Changing an antibody Fv against a bacterial response regulator

A phenylalanine on a helix marked this site, with two glutamates further along the helix and a short strand near the N-terminus alongside. The target was a two-component system response regulator from Micrococcales, possibly a single domain of it. All structures and binding outcomes here were predicted from modeled complexes, and none was measured.

Target sequence: MADREVELTAREFALLEAFVEHPEQVLSREQLLGMVWDMDFDPGSNVVDVFVRSLRSKIGSERIVTVRGVGYRLRG

Starting Fv: VH: EVQLQQSGTVLARPGASVKMSCEASGYNTYNRWIHWVKQRPGQGLEWIGAILRIVRVRSYIQKFKGKAKLTAVTSTTSVYMELSSLTNEDSAVYYCTLQLGLGVPHYWGQGTLVTVSA VL: EIVLTQSPVTLSVTPGDSVSLSCRASRDIENLLHWFQQTSHESPRLLIKYASTLISGIPSRFSGSGSGTDFTLSINSVETEDFGMYFCQQGYTLALTFGGGTKLEIK

Predicted structure:
């Protein structure tokens, strides 16, 4: 896989940090809301999905796996 | 027990390039950011860039794009920084640091002194 | 870019005094403000992460407080080994940025 030079926004940096602290673990949208947006409930918004899409475009779509019905996982 | 060992002092002439290393022991750094920080004598700390091996990404501050190049070799725990087209302004101590947690440079190497003189 | 402004630039004290060092961020960085000590010509040493979490092995006379844009490092009863430079650093976004430092020196 090719190396990439990236420029991350604060929320993208925080989202990537959440994944790297939990490598190979599936993180639910609720967990990610708590870690990155300091929310302790799921508001039903797609903010996690929007930022996952943005992060994927910067680091490679294969790096973040969607686990349908559960959440997302960083692939090592 | 965690240690970041950096390569030794470099004496260089203007226009040259230097490649320095940062080797971690006592910790698996594959899924951690390694940051590089410049400190000129009597001055503060200046972030250069960082590398994250698990997703093969690098980030640099604009000032150092084209000046600094961060690399890592898959088979080693070492990360490298190459500085090109050296000038007197590049004379500084360069630290590597291992991030734990949210943007926390937790462990620091001992620094590499680079001196550029005509 | 997030600018961190430290004050005072220099703080002259006698061992045993208690002191507070200020760090002000140019934008809300939540609690993602970390404090370092740099003595002599050594590498920075992490003291406090997340504004107030003391790092294992750091003496309890060090403490941190604040959130958002205003942060404080406090040293209760300064000891001779505490003299040196203190830097704050934000971990909210890349590039990581550092304050200009406060020099703690013996009066």
């Amino acid at each position: 896989m090719a190396d990439r030079e990236v420029e991350l926004t604060a929320r993208e940096f925080a989202l990537l940090e959440a994944f790297v602290e939990h490598p190979e673990q599936v993180l639910s949208r609720e967990q990610l809301l708590g870690m990155v947006w300091d929310m302790d409930f799921d508001p039903g918004s797609n903010v996690v999905d929007v930022f996952v899409r943005s992060l994927r475009s910067k680091i490679g779509s294969e790096r973040i796996v969607t686990v349908r019905g559960v959440g997302y996982r960083l692939r090592g | 027990e965690v240690q970041l060992q950096q390569s030794g002092t470099v004496l260089a002439r203007p226009g040259a390039s230097v490649k320095m290393s940062c080797e971690a022991s006592g910790y698996n750094t594959y899924n951690r950011w390694i940051h590089w920080v410049k400190q000129r004598p009597g001055q503060g700390l200046e972030w250069i860039g960082a590398i994250l091996r698990i997703v093969r990404v690098r980030s640099y501050i604009q000032k150092f794009k084209g000046k600094a190049k961060l690399t890592a070799v898959t088979s080693t725990t070492s990360v490298y920084m190459e500085l090109s087209s050296l000038t007197n302004e590049d004379s500084a101590v360069y630290y590597c640091t291992l991030q734990l947690g949210l943007g926390v440079p937790h462990y620091w190497g001992q620094g590499t002194l680079v001196t550029v003189s005509a | 870019e997030i600018v961190l402004t430290q004050s005072p630039v220099t703080l002259s004290v006698t061992p045993g005094d208690s002191v507070s060092l200020s760090c002000r961020a140019s934008r809300d960085i939540e609690n993602l403000l970390h404090w370092f000590q740099q003595t002599s010509h050594e590498s920075p040493r992490l003291l406090i992460k997340y504004a107030s979490t003391l790092i294992s092995g750091i003496p309890s006379r060090f403490s941190g407080s604040g959130s958002g844009t205003d942060f404080t490092l406090s040293i209760n009863s300064v000891e001779t080994e505490d003299f040196g430079m203190y830097f704050c650093q934000q971990g909210y976004t890349l590039a990581l940025t550092f304050g200009g430092g406060t020099k703690l020196e013996i009066k």

Heavy- and light-chain residues carry the prefixes H: and L: and are numbered sequentially along each chain. Unprefixed residues belong to the target. Each variant was compared with the parent sequence, meaning the best design up to that point.

The first variant combined H:N28D and L:I55V, at positions with no steady target contact. Judged against the parent sequence, the pair conferred improved predicted binding, and both changes were kept. Neither new residue made steady contact either, so the interface offered no explanation.

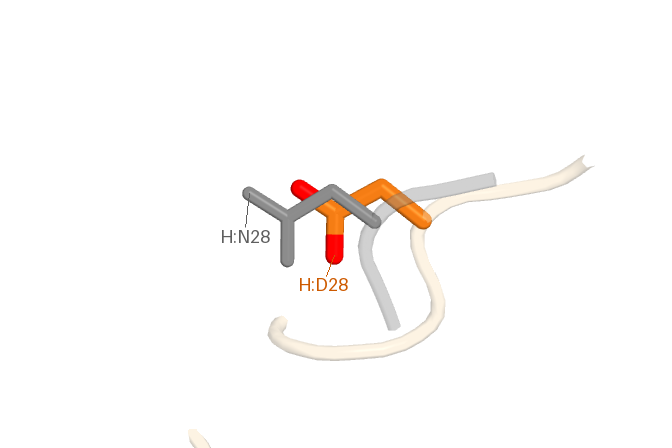
H:N28D, with no target residue close enough to draw; close-ups show old side chains in gray, new ones in orange and target residues in blue. These views use one predicted model apiece and draw its polar contacts as dashes; a bond that most other predictions lack is treated as absent in the text.

H:V55Q and L:E30Q replaced a valine resting against Arg63 and a glutamate salt-bridged to Arg11. Carrying them, the Fv was predicted to be a far weaker binder. It could not be placed reliably on the target. Losing a charge pair or putting a polar group in place of valine could each have been responsible.

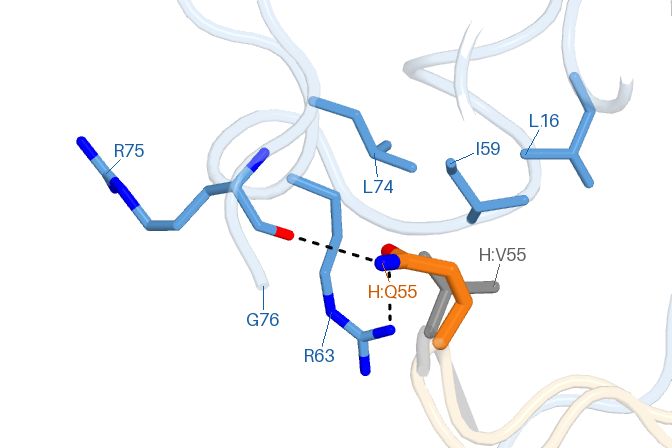
H:V55Q with Leu16, Ile59, Arg63 and Leu74.

H:L52F and H:G103S changed a leucine lying against Leu16 and a glycine grazing Phe13. This variant's modeled binding was found to be far inferior, with no dependable pose. Both replacements were larger, so crowding was plausible.

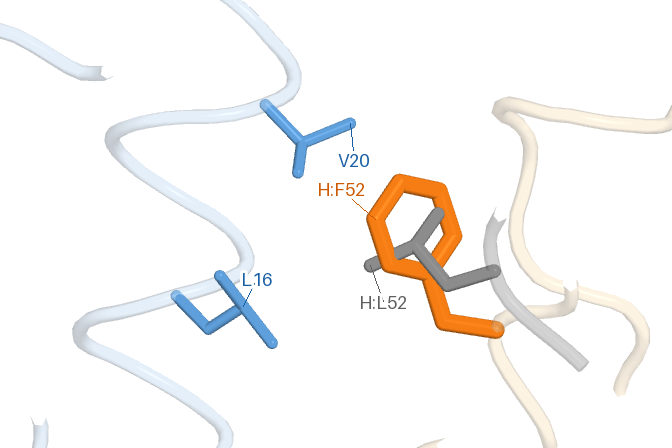
H:L52F with Leu16 and Val20.

H:L100V and L:A95L altered residues that lacked steady target contacts. Together they conferred improved predicted binding and were carried forward. The new side chains also lacked such contacts, but L:Leu94 now reached Leu8, H:Ser59 settled against Val6, and the H:Val55 backbone hydrogen-bonded to Arg63, while L:Thr93 eased away from Ala10. The changes may have acted indirectly, by reseating the loops.

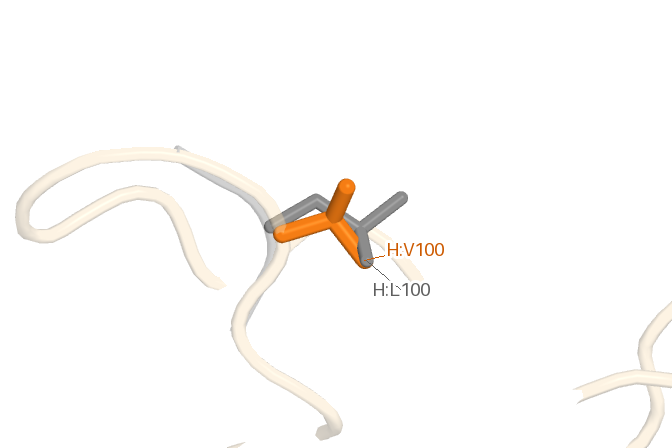
H:L100V, with no target residue near enough to show.

Next came H:R58G and L:T93A. The arginine had salt-bridged to Asp3 and paired its backbone with Arg4 and Val6, while the threonine only brushed Ala10 and Phe13. The resulting Fv was expected to bind far more weakly, and its placement was uncertain. Glycine, being flexible and uncharged, may have loosened the strand pairing.

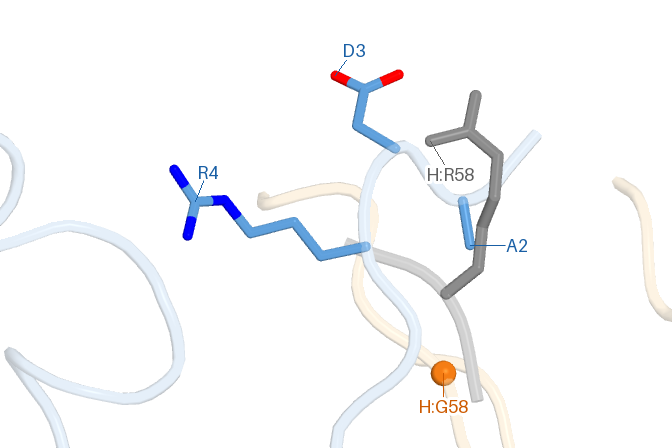
H:R58G with Ala2, Asp3 and Arg4.

H:L102M and H:G103A replaced a leucine spanning Phe13, Ala14 and Glu17 and the glycine beside it. Against the parent sequence, computed binding was far inferior. Methionine kept only Ala14, alanine pressed on Phe13, and H:Ile54 lost Leu74. The loop seemed to fit the helix less well, though either change could have caused that.

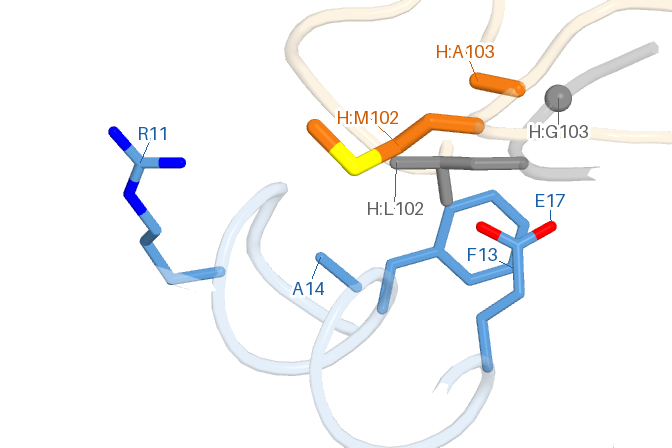
H:L102M and H:G103A with Arg11, Phe13, Ala14 and Glu17.

H:R58K and L:L94Y changed the arginine near Asp3 and a leucine nestled against Leu8 and Phe13. They conferred greatly diminished predicted binding, with no convincing pose. Lysine preserved the charge, so arginine's shape may have mattered, or tyrosine may have been too bulky.

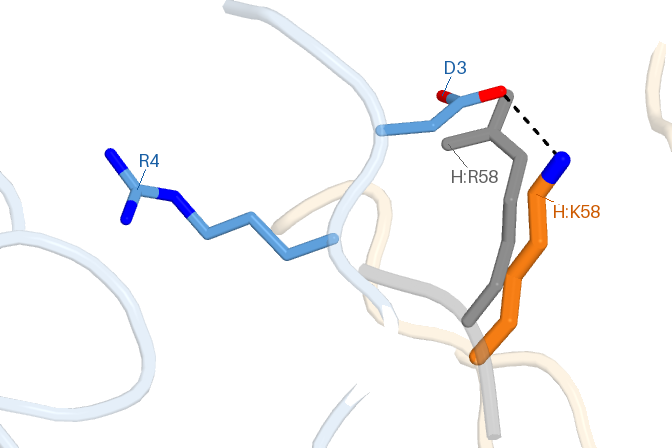
H:R58K with Asp3 and Arg4.

H:I54S, made alone, replaced an isoleucine lying against Leu74 and Gly76. With it, the Fv was predicted to be a far weaker binder and found no reliable placement. Small, polar serine probably could not supply the nonpolar contact that this patch favored.

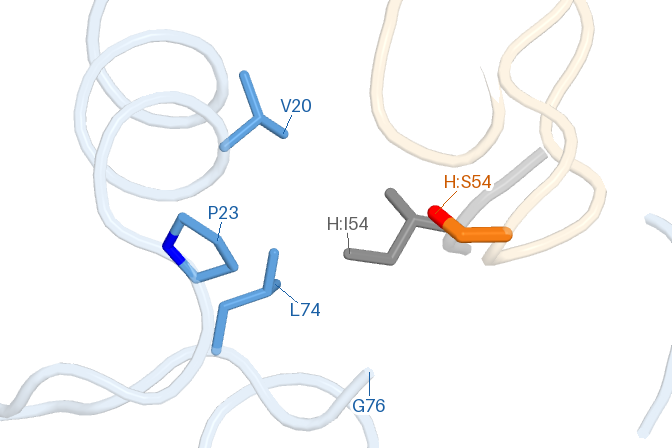
H:I54S laid onto the parent's pose, with Val20, Pro23, Leu74 and Gly76.

H:R32K changed an arginine that salt-bridged to Glu21 and hydrogen-bonded to the Val20 backbone. The variant's modeled binding was superior, and it became the parent sequence. Lysine retained the salt bridge without the hydrogen bond. That bond was apparently dispensable, although the contacts did not explain the gain.

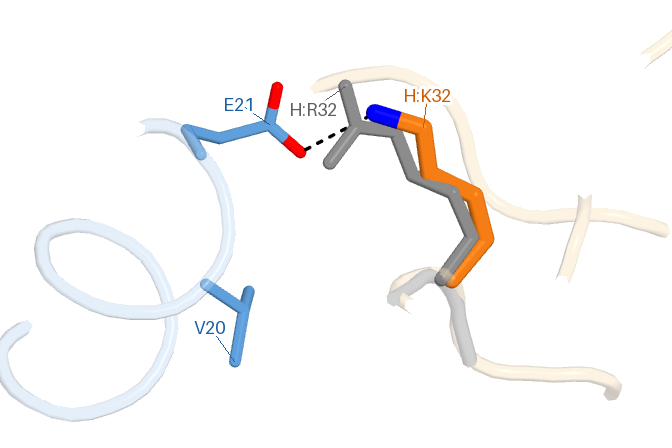
H:R32K with Val20 and Glu21.

H:V57T and L:L94I altered a valine touching Val6 and Ile59 and the leucine on Leu8 and Phe13. The pair conferred sharply diminished predicted binding, and no trustworthy pose emerged. Sizes hardly changed, so a hydroxyl among nonpolar groups, or isoleucine's different branching, may have spoiled the fit.

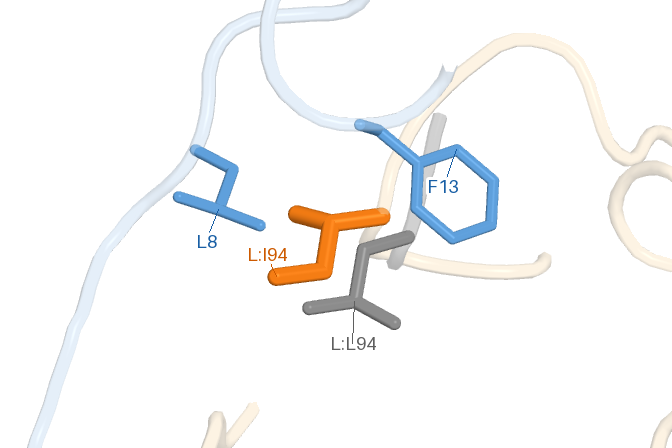
L:L94I laid onto the parent's pose, with Leu8 and Phe13.

H:I54R and H:V57I replaced the isoleucine, now resting on Gly76, and the valine against Val6 and Ile59. This Fv was expected to be a far weaker binder. The arginine reached Pro23 and Leu74, salt-bridged to Glu24 and hydrogen-bonded to the Arg75 backbone, while H:Ile57 kept valine's partners. The light chain gained contacts from Leu8 to Ala10, but H:Trp33 lost Leu8 and H:Asn31 lost its bond to Val20. The new interactions may have come at the price of shifting the whole Fv.

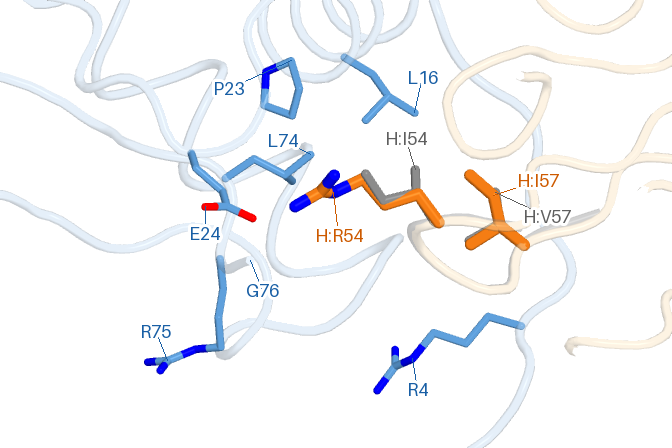
H:I54R and H:V57I with Arg4, Leu16, Pro23, Glu24 and Leu74.

H:S59P and L:Y92N changed a serine hydrogen-bonded to the Val6 backbone and a tyrosine covering Ala10. Computed binding proved far inferior, and the pose was unresolved. Proline cannot donate a hydrogen bond and may have distorted the paired strand, though losing the tyrosine ring could also have contributed.

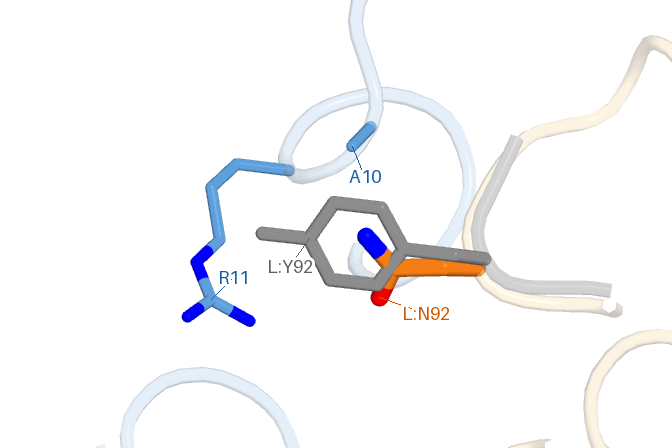
L:Y92N laid onto the parent's pose, with Ala10 and Arg11.

H:L102R and L:L94I replaced the two leucines touching Phe13. They conferred diminished predicted binding. The arginine lost leucine's helix contacts and sat near Arg11, where like charges probably repelled. L:Ile94 kept Phe13 but lost Leu8, and a new hydrogen bond from the H:Gly103 backbone to Glu17 apparently did not compensate.

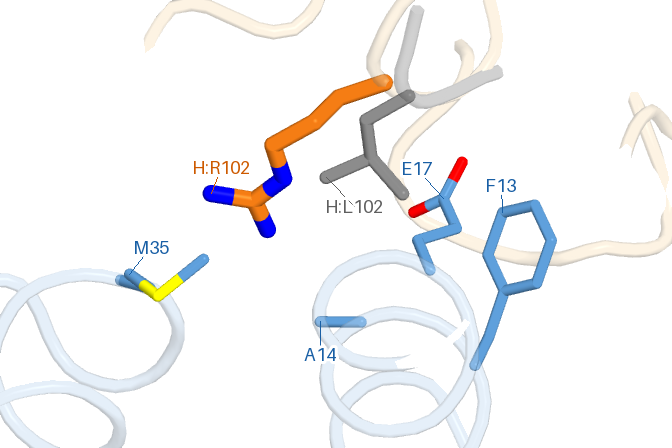
H:L102R with Phe13, Ala14, Glu17 and Met35.

H:G101S and L:Y92I changed a glycine skimming Glu17 and the tyrosine on Ala10. Carrying both, the Fv was predicted to bind about as well as the parent sequence, which was retained. Serine still only skimmed Glu17, and isoleucine lightly touched Ala10 and Phe13, suggesting that these positions had some latitude.

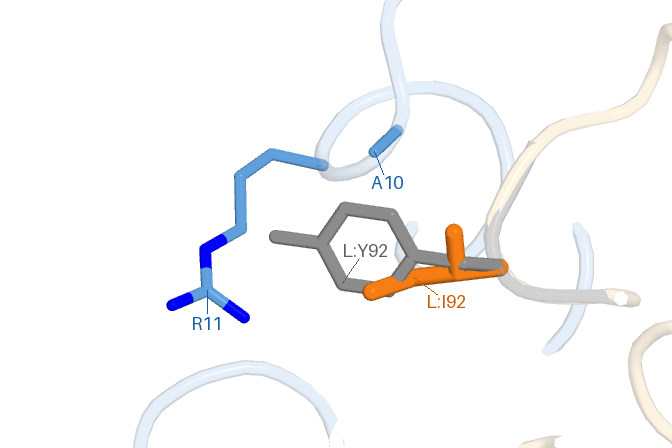
L:Y92I with Ala10 and Arg11.

H:R56N was paired with L:G91K. The arginine had contacted Met1, salt-bridged to Asp3 and paired its backbone with Arg4, despite lying near positively charged Arg63. The glycine had grazed Phe13. Modeled binding was far inferior. Asparagine kept the backbone pairing and bonded to Ala2, but lost Met1 and the salt bridge. Lysine leaned on Phe13 and L:Thr93 regained Ala10, while contacts elsewhere with Leu8, Arg63 and Glu5 disappeared. Lost charge and added bulk were both plausible causes.

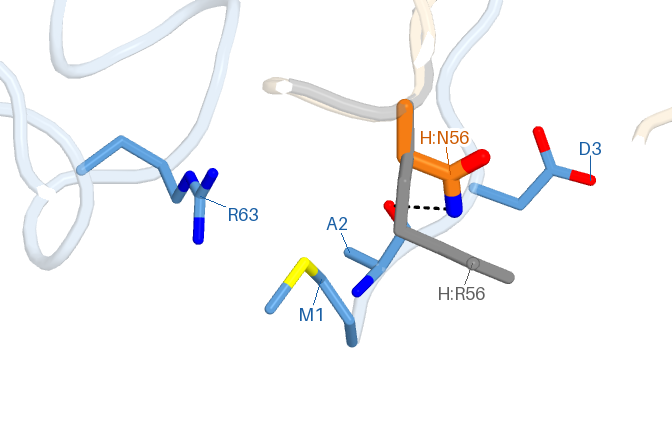
H:R56N with Met1, Ala2, Asp3 and Arg63.

H:R56V and H:L102I replaced that same arginine and the leucine across Phe13, Ala14 and Glu17. They conferred greatly diminished predicted binding, leaving no credible pose. Valine, like asparagine, offered Asp3 no opposite charge, and isoleucine may have fitted the helix poorly.

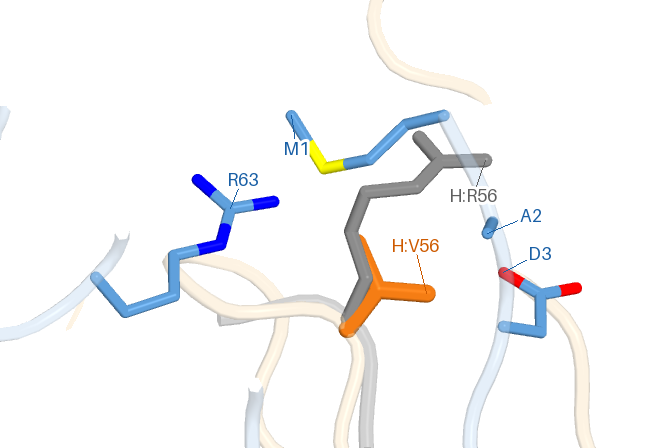
H:R56V with Met1, Ala2, Asp3 and Arg63.

H:W33V and L:L94A shrank two side chains that both lay against Leu8 and Phe13. The Fv was expected to be a far weaker binder and could not be positioned with confidence. Removing so much nonpolar surface probably left that patch poorly covered.

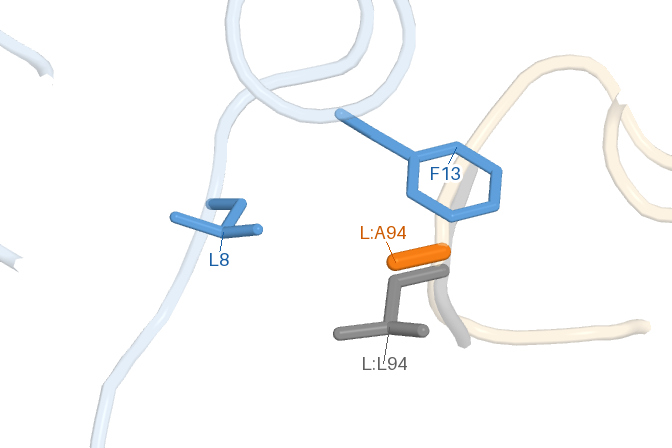
L:L94A laid onto the parent's pose, with Leu8 and Phe13.

The best design overall carried H:N28D, H:R32K, H:L100V, L:I55V and L:A95L. Its interface was modeled with confidence, and its predicted binding was far better than that of the starting Fv.

Final Fv: VH: EVQLQQSGTVLARPGASVKMSCEASGYDTYNKWIHWVKQRPGQGLEWIGAILRIVRVRSYIQKFKGKAKLTAVTSTTSVYMELSSLTNEDSAVYYCTLQVGLGVPHYWGQGTLVTVSA VL: EIVLTQSPVTLSVTPGDSVSLSCRASRDIENLLHWFQQTSHESPRLLIKYASTLVSGIPSRFSGSGSGTDFTLSINSVETEDFGMYFCQQGYTLLLTFGGGTKLEIK

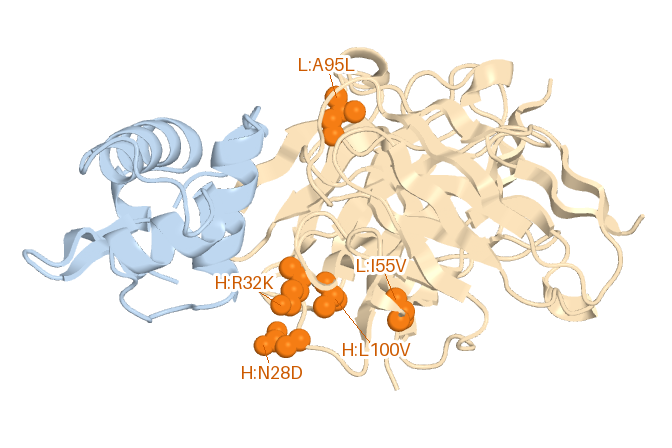
The whole final complex, with the target in pale blue, the binder in pale orange and side chains that differ from the start as orange spheres.

The predictions favored a binder that paired backbone to backbone with the target's N-terminal strand, through H:Arg56 and H:Arg58, with H:Ser59 adding a bond to Val6. They also favored nonpolar side chains of well-matched shape: H:Trp33 and L:Leu94 on Leu8 and Phe13, H:Leu102 along the helix, H:Leu52 on Leu16, H:Ile54 by Gly76, H:Val55 against Arg63, and H:Val57 on Val6 and Ile59. Opposite charges completed the modeled interface, with H:Lys32 at Glu21, H:Arg56 at Asp3, H:Lys65 at Glu5 and Glu7, and L:Glu30 at Arg11.

The models disfavored serine at H:54 and, less certainly because those changes came in pairs, glycine or proline in the paired strand, positive charge near Arg11, added bulk at H:103, and resizing or polarizing the nonpolar core. The predicted gains came from keeping that core intact while making a conservative swap at its edge and changing residues outside direct contact.